The target is the transcriptional regulator YdeE from Paenibacillus.

Target sequence: MEPVLVKKERLVIVGFQQRVLPYDNAIPQLYGQWAERANEVDQVIPGRTFGVELVPSGSTREDGFEFVAGAKVMTESLVIPEGMITFVAEAGSYAVFTYRGTLGFIRTFIDRIYRDWLSPKWSVRAGYHMEVYDERFLGPFNEESIVEIWVPVTVNEAASIA

Starting binder: MEKKTIKDMFKELAEVVEEAEEKGDVEEAYEAAMKVIEKYEHLEGFPNKSFLEGLIIYYLSSRRR

All structures and binding changes here are computed predictions, not measurements.

Q: Does F10L, in the binder's first helix, do anything to predicted binding?

A: Yes, it weakens it, so the starting binder remains the template, the best design so far. Binder Phe10 rests against target Thr102, Gly104, Phe105 and Phe141, whereas the leucine design cannot be placed reliably. This partly aromatic patch probably needs a broad, flat ring.

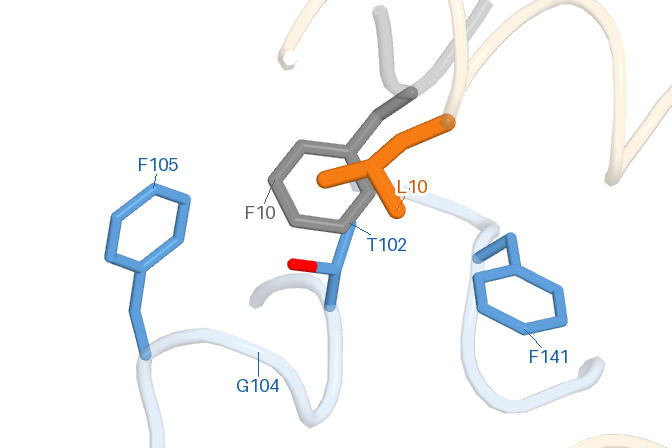
F10L beside target Thr102, Gly104, Phe105 and Phe141, with the old side chain gray, the new one orange and target residues blue. Dashes in these pictures mark polar contacts in a single prediction; the description keeps to bonds found in a majority of the models.

Q: A colleague expects A14I, in the first helix, to bind more poorly than the template. Do the predictions agree?

A: No, predicted binding is far stronger, and this becomes the template. Binder Ala14 only grazes target Phe141, while isoleucine packs against it, probably burying more of that hydrophobic ring.

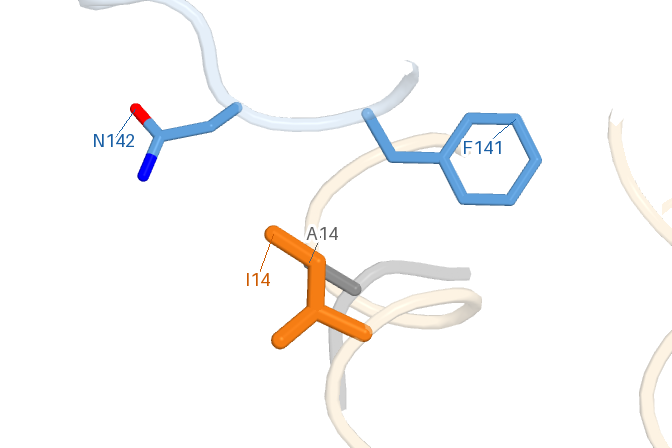
A14I with target Phe141 and Asn142.

Q: Can S61A, in the third helix, be regarded as beneficial?

A: Yes, it is predicted to help and is carried forward. Neither side chain holds a steady target contact, but binder Ser50 gains a hydrogen bond to the target's Asn25 backbone, and binder Tyr58 reaches target Pro140. Alanine favors helices, so the benefit may be indirect.

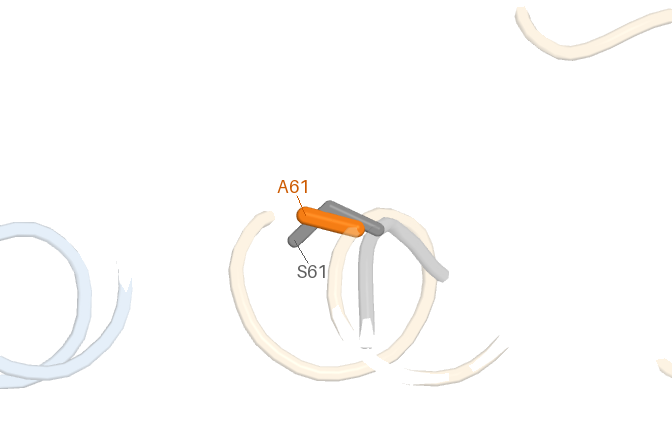
S61A, with no target residue close enough to draw.

Q: With F10Y, is modelled binding tightened or loosened?

A: Greatly loosened, and the template stays. Tyrosine still meets target Thr102, Phe105 and Phe141 but loses Gly104, and binder Tyr58 leaves target Pro140. Given the leucine result, this site seems to want a ring with no polar hydroxyl to accommodate.

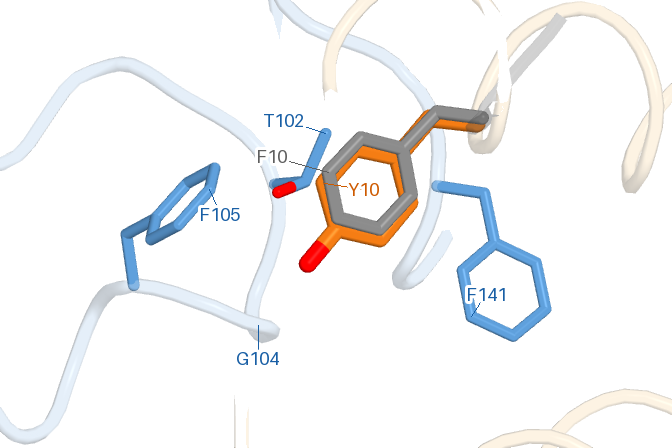
F10Y with target Thr102, Gly104, Phe105 and Phe141.

Q: Does S50D, in the third helix, affect predicted binding at all?

A: Yes, it strengthens it, giving a new template. Like serine, aspartate hydrogen-bonds to the backbone of target Asn25, and it adds further hydrogen bonding and packing with that residue. These gains apparently outweigh repulsion from nearby target Asp24.

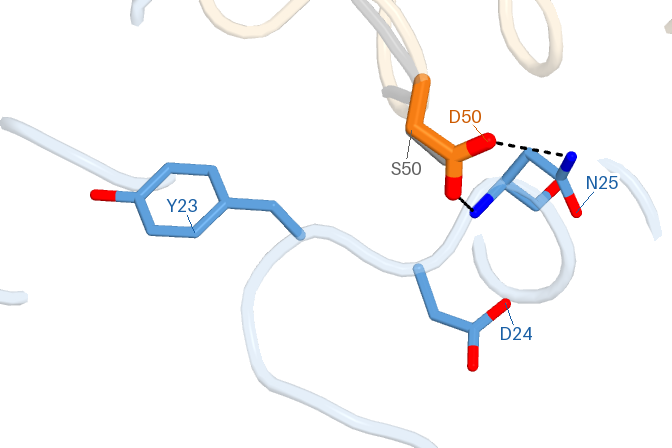
S50D with target Tyr23, Asp24 and Asn25.

Q: Is my colleague right to expect poorer binding from K7M, F10M and G45Y together?

A: Yes, it is predicted to be far poorer, so none is kept. The substitutions remove binder Lys7's salt bridge to target Glu143, replace the Phe10 ring, and add bulk at loop residue Gly45, beside target Phe105. No dependable binding arrangement emerges, and no single substitution can be blamed.

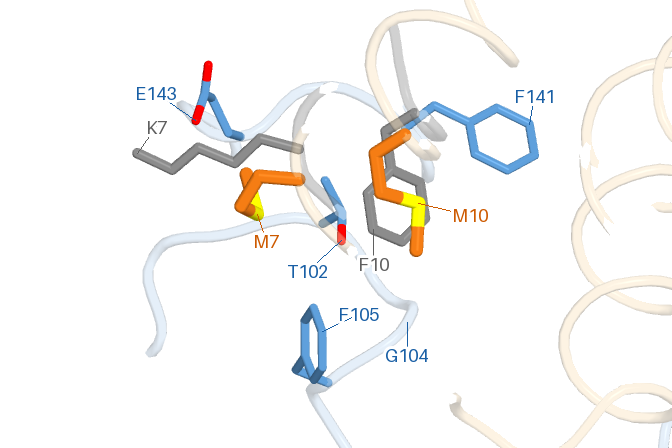
F10M and K7M with target Thr102, Gly104, Phe105, Phe141 and Glu143.

Q: Does the combination of I56V, S62L and R65Q benefit target engagement?

A: Yes, by the prediction, and all three enter the template. In the third helix, binder Val56 keeps isoleucine's contact with target Phe141, and Leu62 brushes target Phe137 and Pro140, where serine had no lasting contact. At the binder's tail, Gln65 lies against target Ala35, replacing arginine's salt bridge to Glu36. Binder Tyr58 also shifts from target Pro140 to Phe137. The credit belongs to the set.

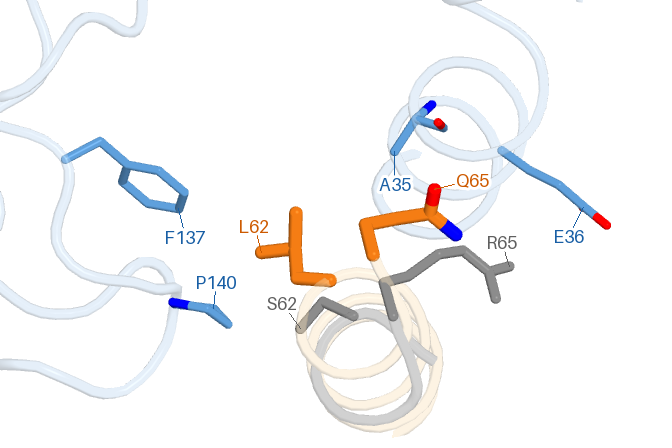
R65Q and S62L with target Ala35, Glu36, Phe137 and Pro140.

Q: Does G54V, in the third helix, tighten or loosen computed binding?

A: It loosens it sharply and is dropped. Binder Gly54 just skims target Asn25, Pro28 and Gln29. Valine presses on Tyr23 and Pro28, while binder Phe51 loses target Ile27, Pro28 and Arg107. The added bulk seems to displace a valuable neighbor.

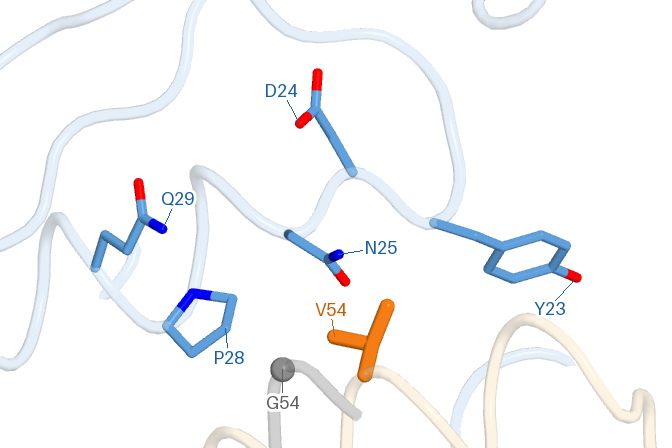
G54V with target Tyr23, Asp24, Asn25, Pro28 and Gln29.

Q: Does F51Y, in the third helix, do anything to predicted binding?

A: Not really, so the template is unchanged. Binder Phe51 sits against target Tyr23, Ile27, Pro28, Ile106 and Arg107, and tyrosine keeps all but Ile106. Unlike position 10, this site appears to tolerate a hydroxyl.

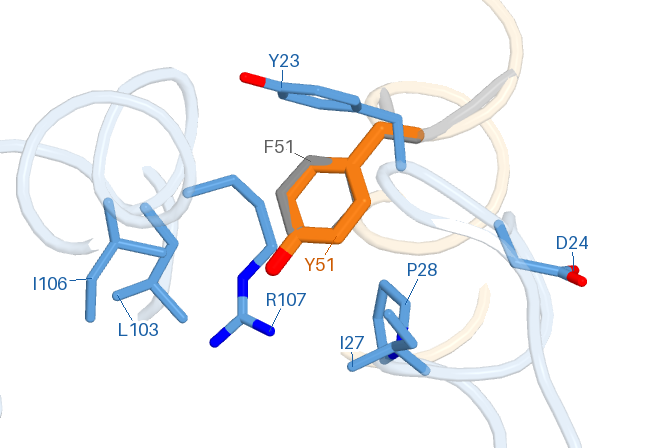
F51Y with target Tyr23, Asp24, Ile27, Pro28, Leu103, Ile106 and Arg107.

Q: My colleague thinks F51D should bind more poorly than the template. Is that so?

A: Yes, far more poorly in the prediction, and Phe51 stays. Aspartate gives up the ring's packing and makes only glancing contact with target Asp24, Asn25 and Pro28. A short, charged side chain is probably a poor filling for this largely hydrophobic site.

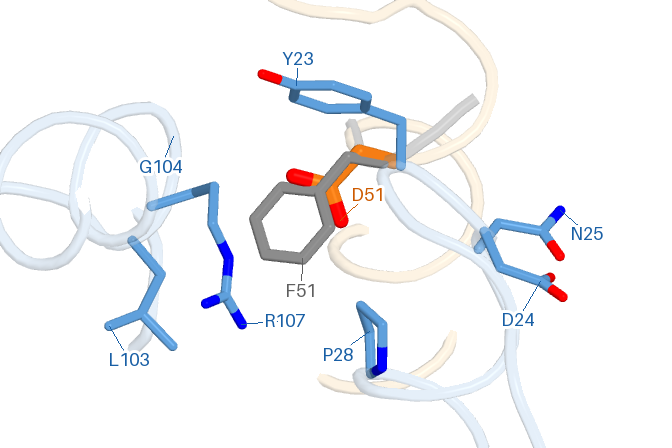
F51D with target Tyr23, Asp24, Asn25, Pro28, Leu103, Gly104 and Arg107.

Q: Can K11Q, in the first helix, be counted as beneficial?

A: No, it is predicted to be inconsequential and is not adopted. Binder Lys11 hardly reaches target Glu143, and glutamine makes no persistent contact, so there is probably little to lose.

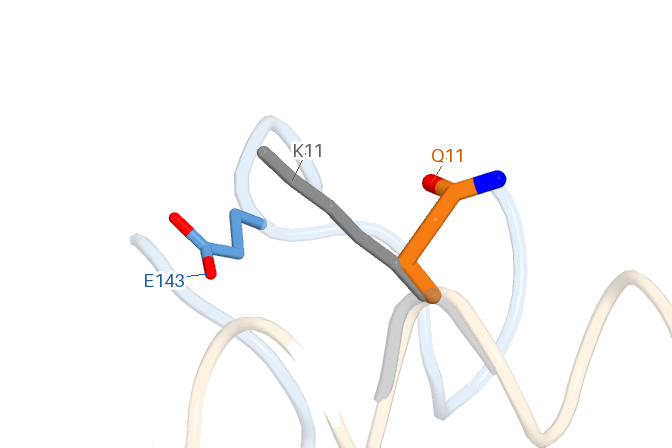
K11Q with target Glu143.

Q: With L55V, in the third helix, is predicted binding tighter or looser?

A: Seemingly neither, and the template keeps Leu55. Both side chains nestle against target Pro28, Leu103, Pro140 and Phe141, although surrounding contacts reshuffle. A somewhat smaller hydrophobic residue appears sufficient.

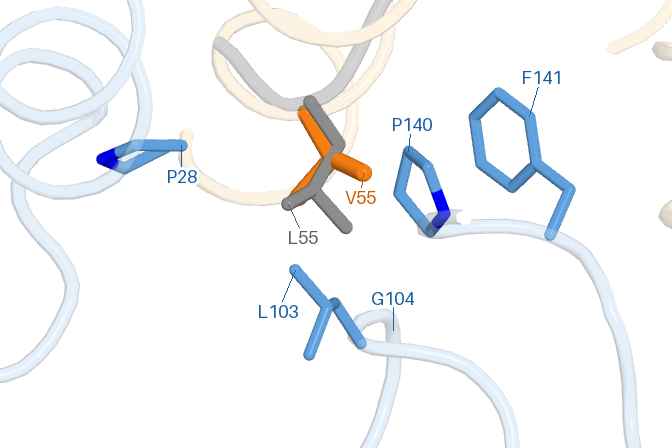
L55V with target Pro28, Leu103, Gly104, Pro140 and Phe141.

Q: Does Q65L, at the binder's tail, alter computed binding?

A: Yes, it weakens it, so Gln65 stays. Glutamine touches target Ala35, and leucine touches both Ala35 and Glu36. The extra contact does not explain the loss, though a nonpolar group may be ill suited beside an acidic residue.

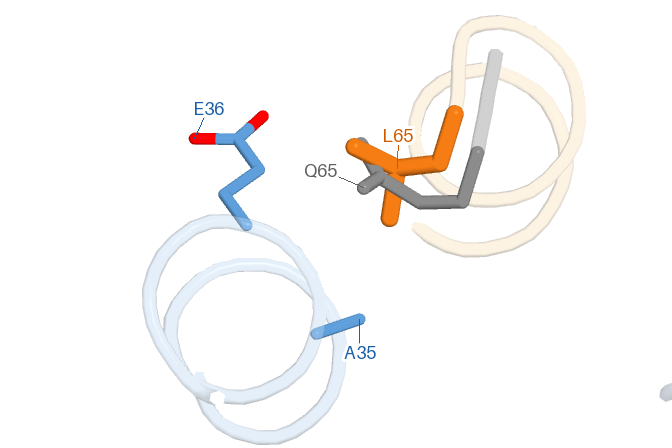
Q65L with target Ala35 and Glu36.

Q: Would a colleague be right to expect poorer binding from L55R?

A: Yes, predicted binding falls steeply, and the design is set aside. Leucine fits among target Pro28, Leu103, Pro140 and Phe141, but with arginine the complex has no trustworthy geometry. A site that accepts leucine or valine probably cannot bury a long, charged side chain.

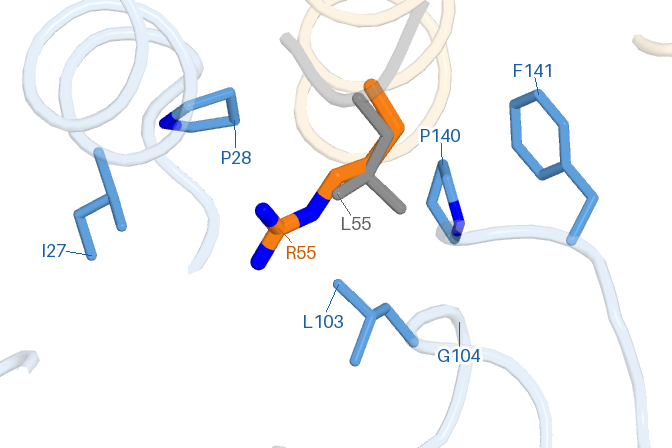
L55R with target Ile27, Pro28, Leu103, Gly104, Pro140 and Phe141.

Q: Is G45M, in the loop before the third helix, beneficial?

A: No, it is predicted to be detrimental and is not kept. Glycine lightly touches target Phe105, while methionine finds no steady partner. Binder Pro47 moves from target Phe105 to Tyr23 and Gly104, and binder Asn48 and Phe51 lose target Tyr23 and Ile27, respectively. Glycine may permit the loop shape that positions these residues.

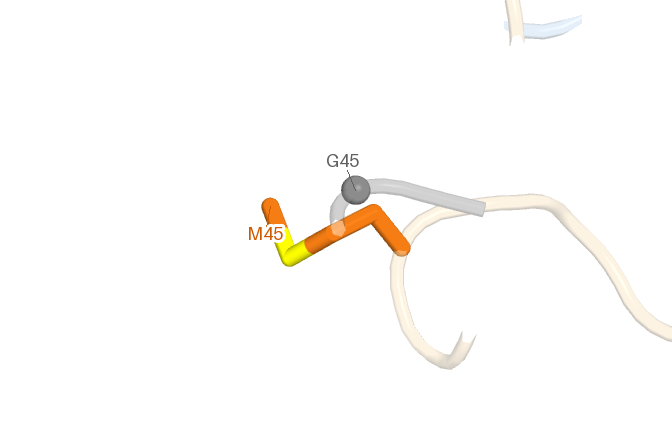
G45M, with no target residue near enough to show.

Q: With P47D, in the same loop, is modelled binding tightened or loosened?

A: Much loosened, by the look of it, and the template stands. Proline lies against target Phe105, whereas aspartate merely brushes Tyr23 and Gly104. The salt bridge from binder Lys7 to target Glu143 also disappears. Proline likely supplies both a nonpolar surface and loop rigidity.

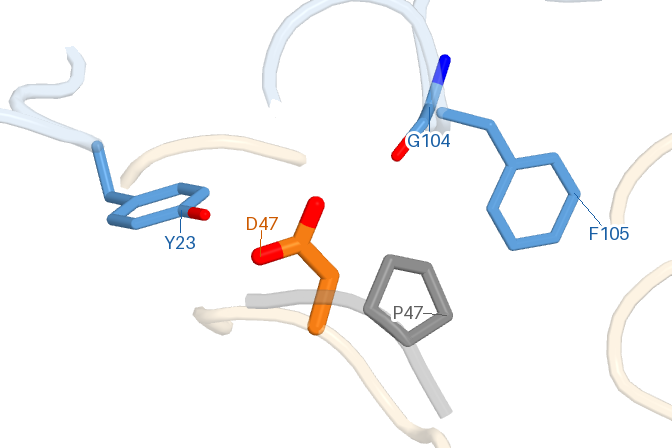
P47D with target Tyr23, Gly104 and Phe105.

Q: Does Y58Q, in the third helix, do anything to predicted binding?

A: Yes, it weakens it, and Tyr58 is retained. The tyrosine spans target Pro28, Tyr31, Gly32 and Phe137, while glutamine keeps only Pro28 and Tyr31. Binder Ala61 picks up target Gly32, apparently without making up for the ring.

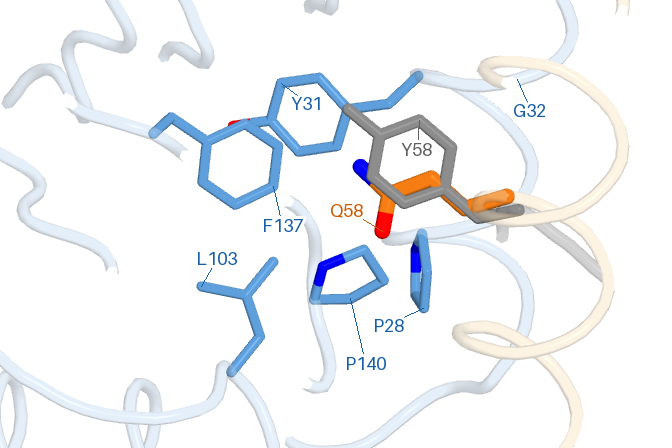
Y58Q with target Pro28, Tyr31, Gly32, Leu103, Phe137 and Pro140.

Q: My colleague expects Y58V to bind more poorly than the template. What is your opinion?

A: The prediction sides with your colleague, so the template stays. Of tyrosine's partners, valine reaches only target Pro28. With polar and nonpolar replacements both falling short, the ring's reach seems to matter.

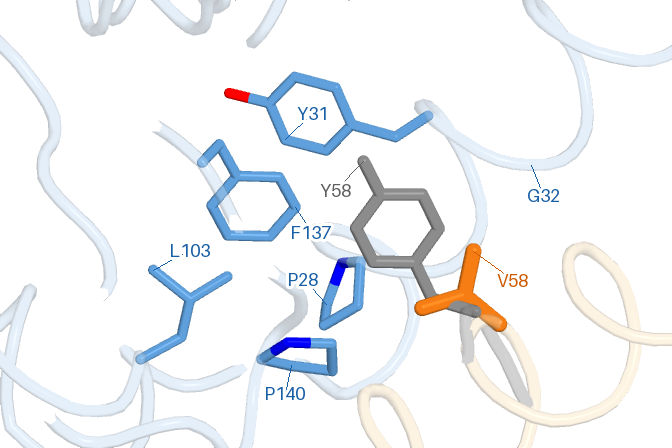
Y58V with target Pro28, Tyr31, Gly32, Leu103, Phe137 and Pro140.

The best design carries A14I, S50D, I56V, S61A, S62L and R65Q. It has a confidently modelled interface and is predicted to bind far better than the starting binder.

Final binder: MEKKTIKDMFKELIEVVEEAEEKGDVEEAYEAAMKVIEKYEHLEGFPNKDFLEGLVIYYLALRRQ

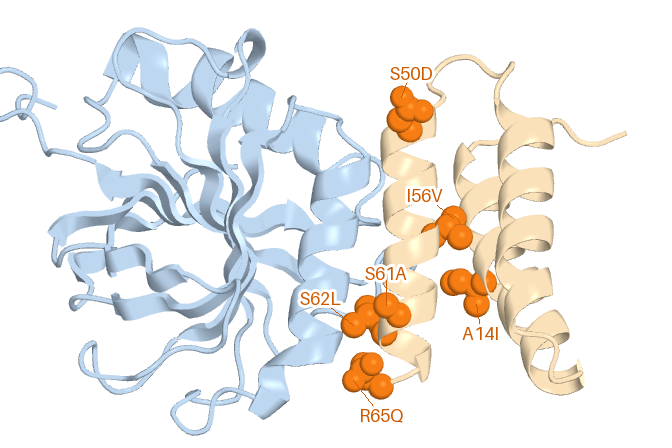
The final complex, with the target pale blue, the binder pale orange and side chains that differ from the start as orange spheres.

For this target, the predictions favor close hydrophobic packing around its Phe141, Phe105 and Pro28. On the binder, that means phenylalanine at 10, isoleucine at 14, phenylalanine or tyrosine at 51, leucine or valine at 55, and tyrosine at 58. They also favor Gly45 and Pro47 in the loop, Gly54 where space appears tight, and alanine over serine at 61. Among polar residues, Asp50 near target Asn25 is preferred to serine, and Gln65 to leucine. Binder Lys7 pairs with target Glu143, though its contribution is not isolated, and Val56 and Leu62 are supported only together with Gln65.

The predictions disfavor losing the rings at binder positions 10 and 58, adding a hydroxyl at 10, adding bulk at 45 or 54, and putting charge into the nonpolar contacts at 47, 51 or 55.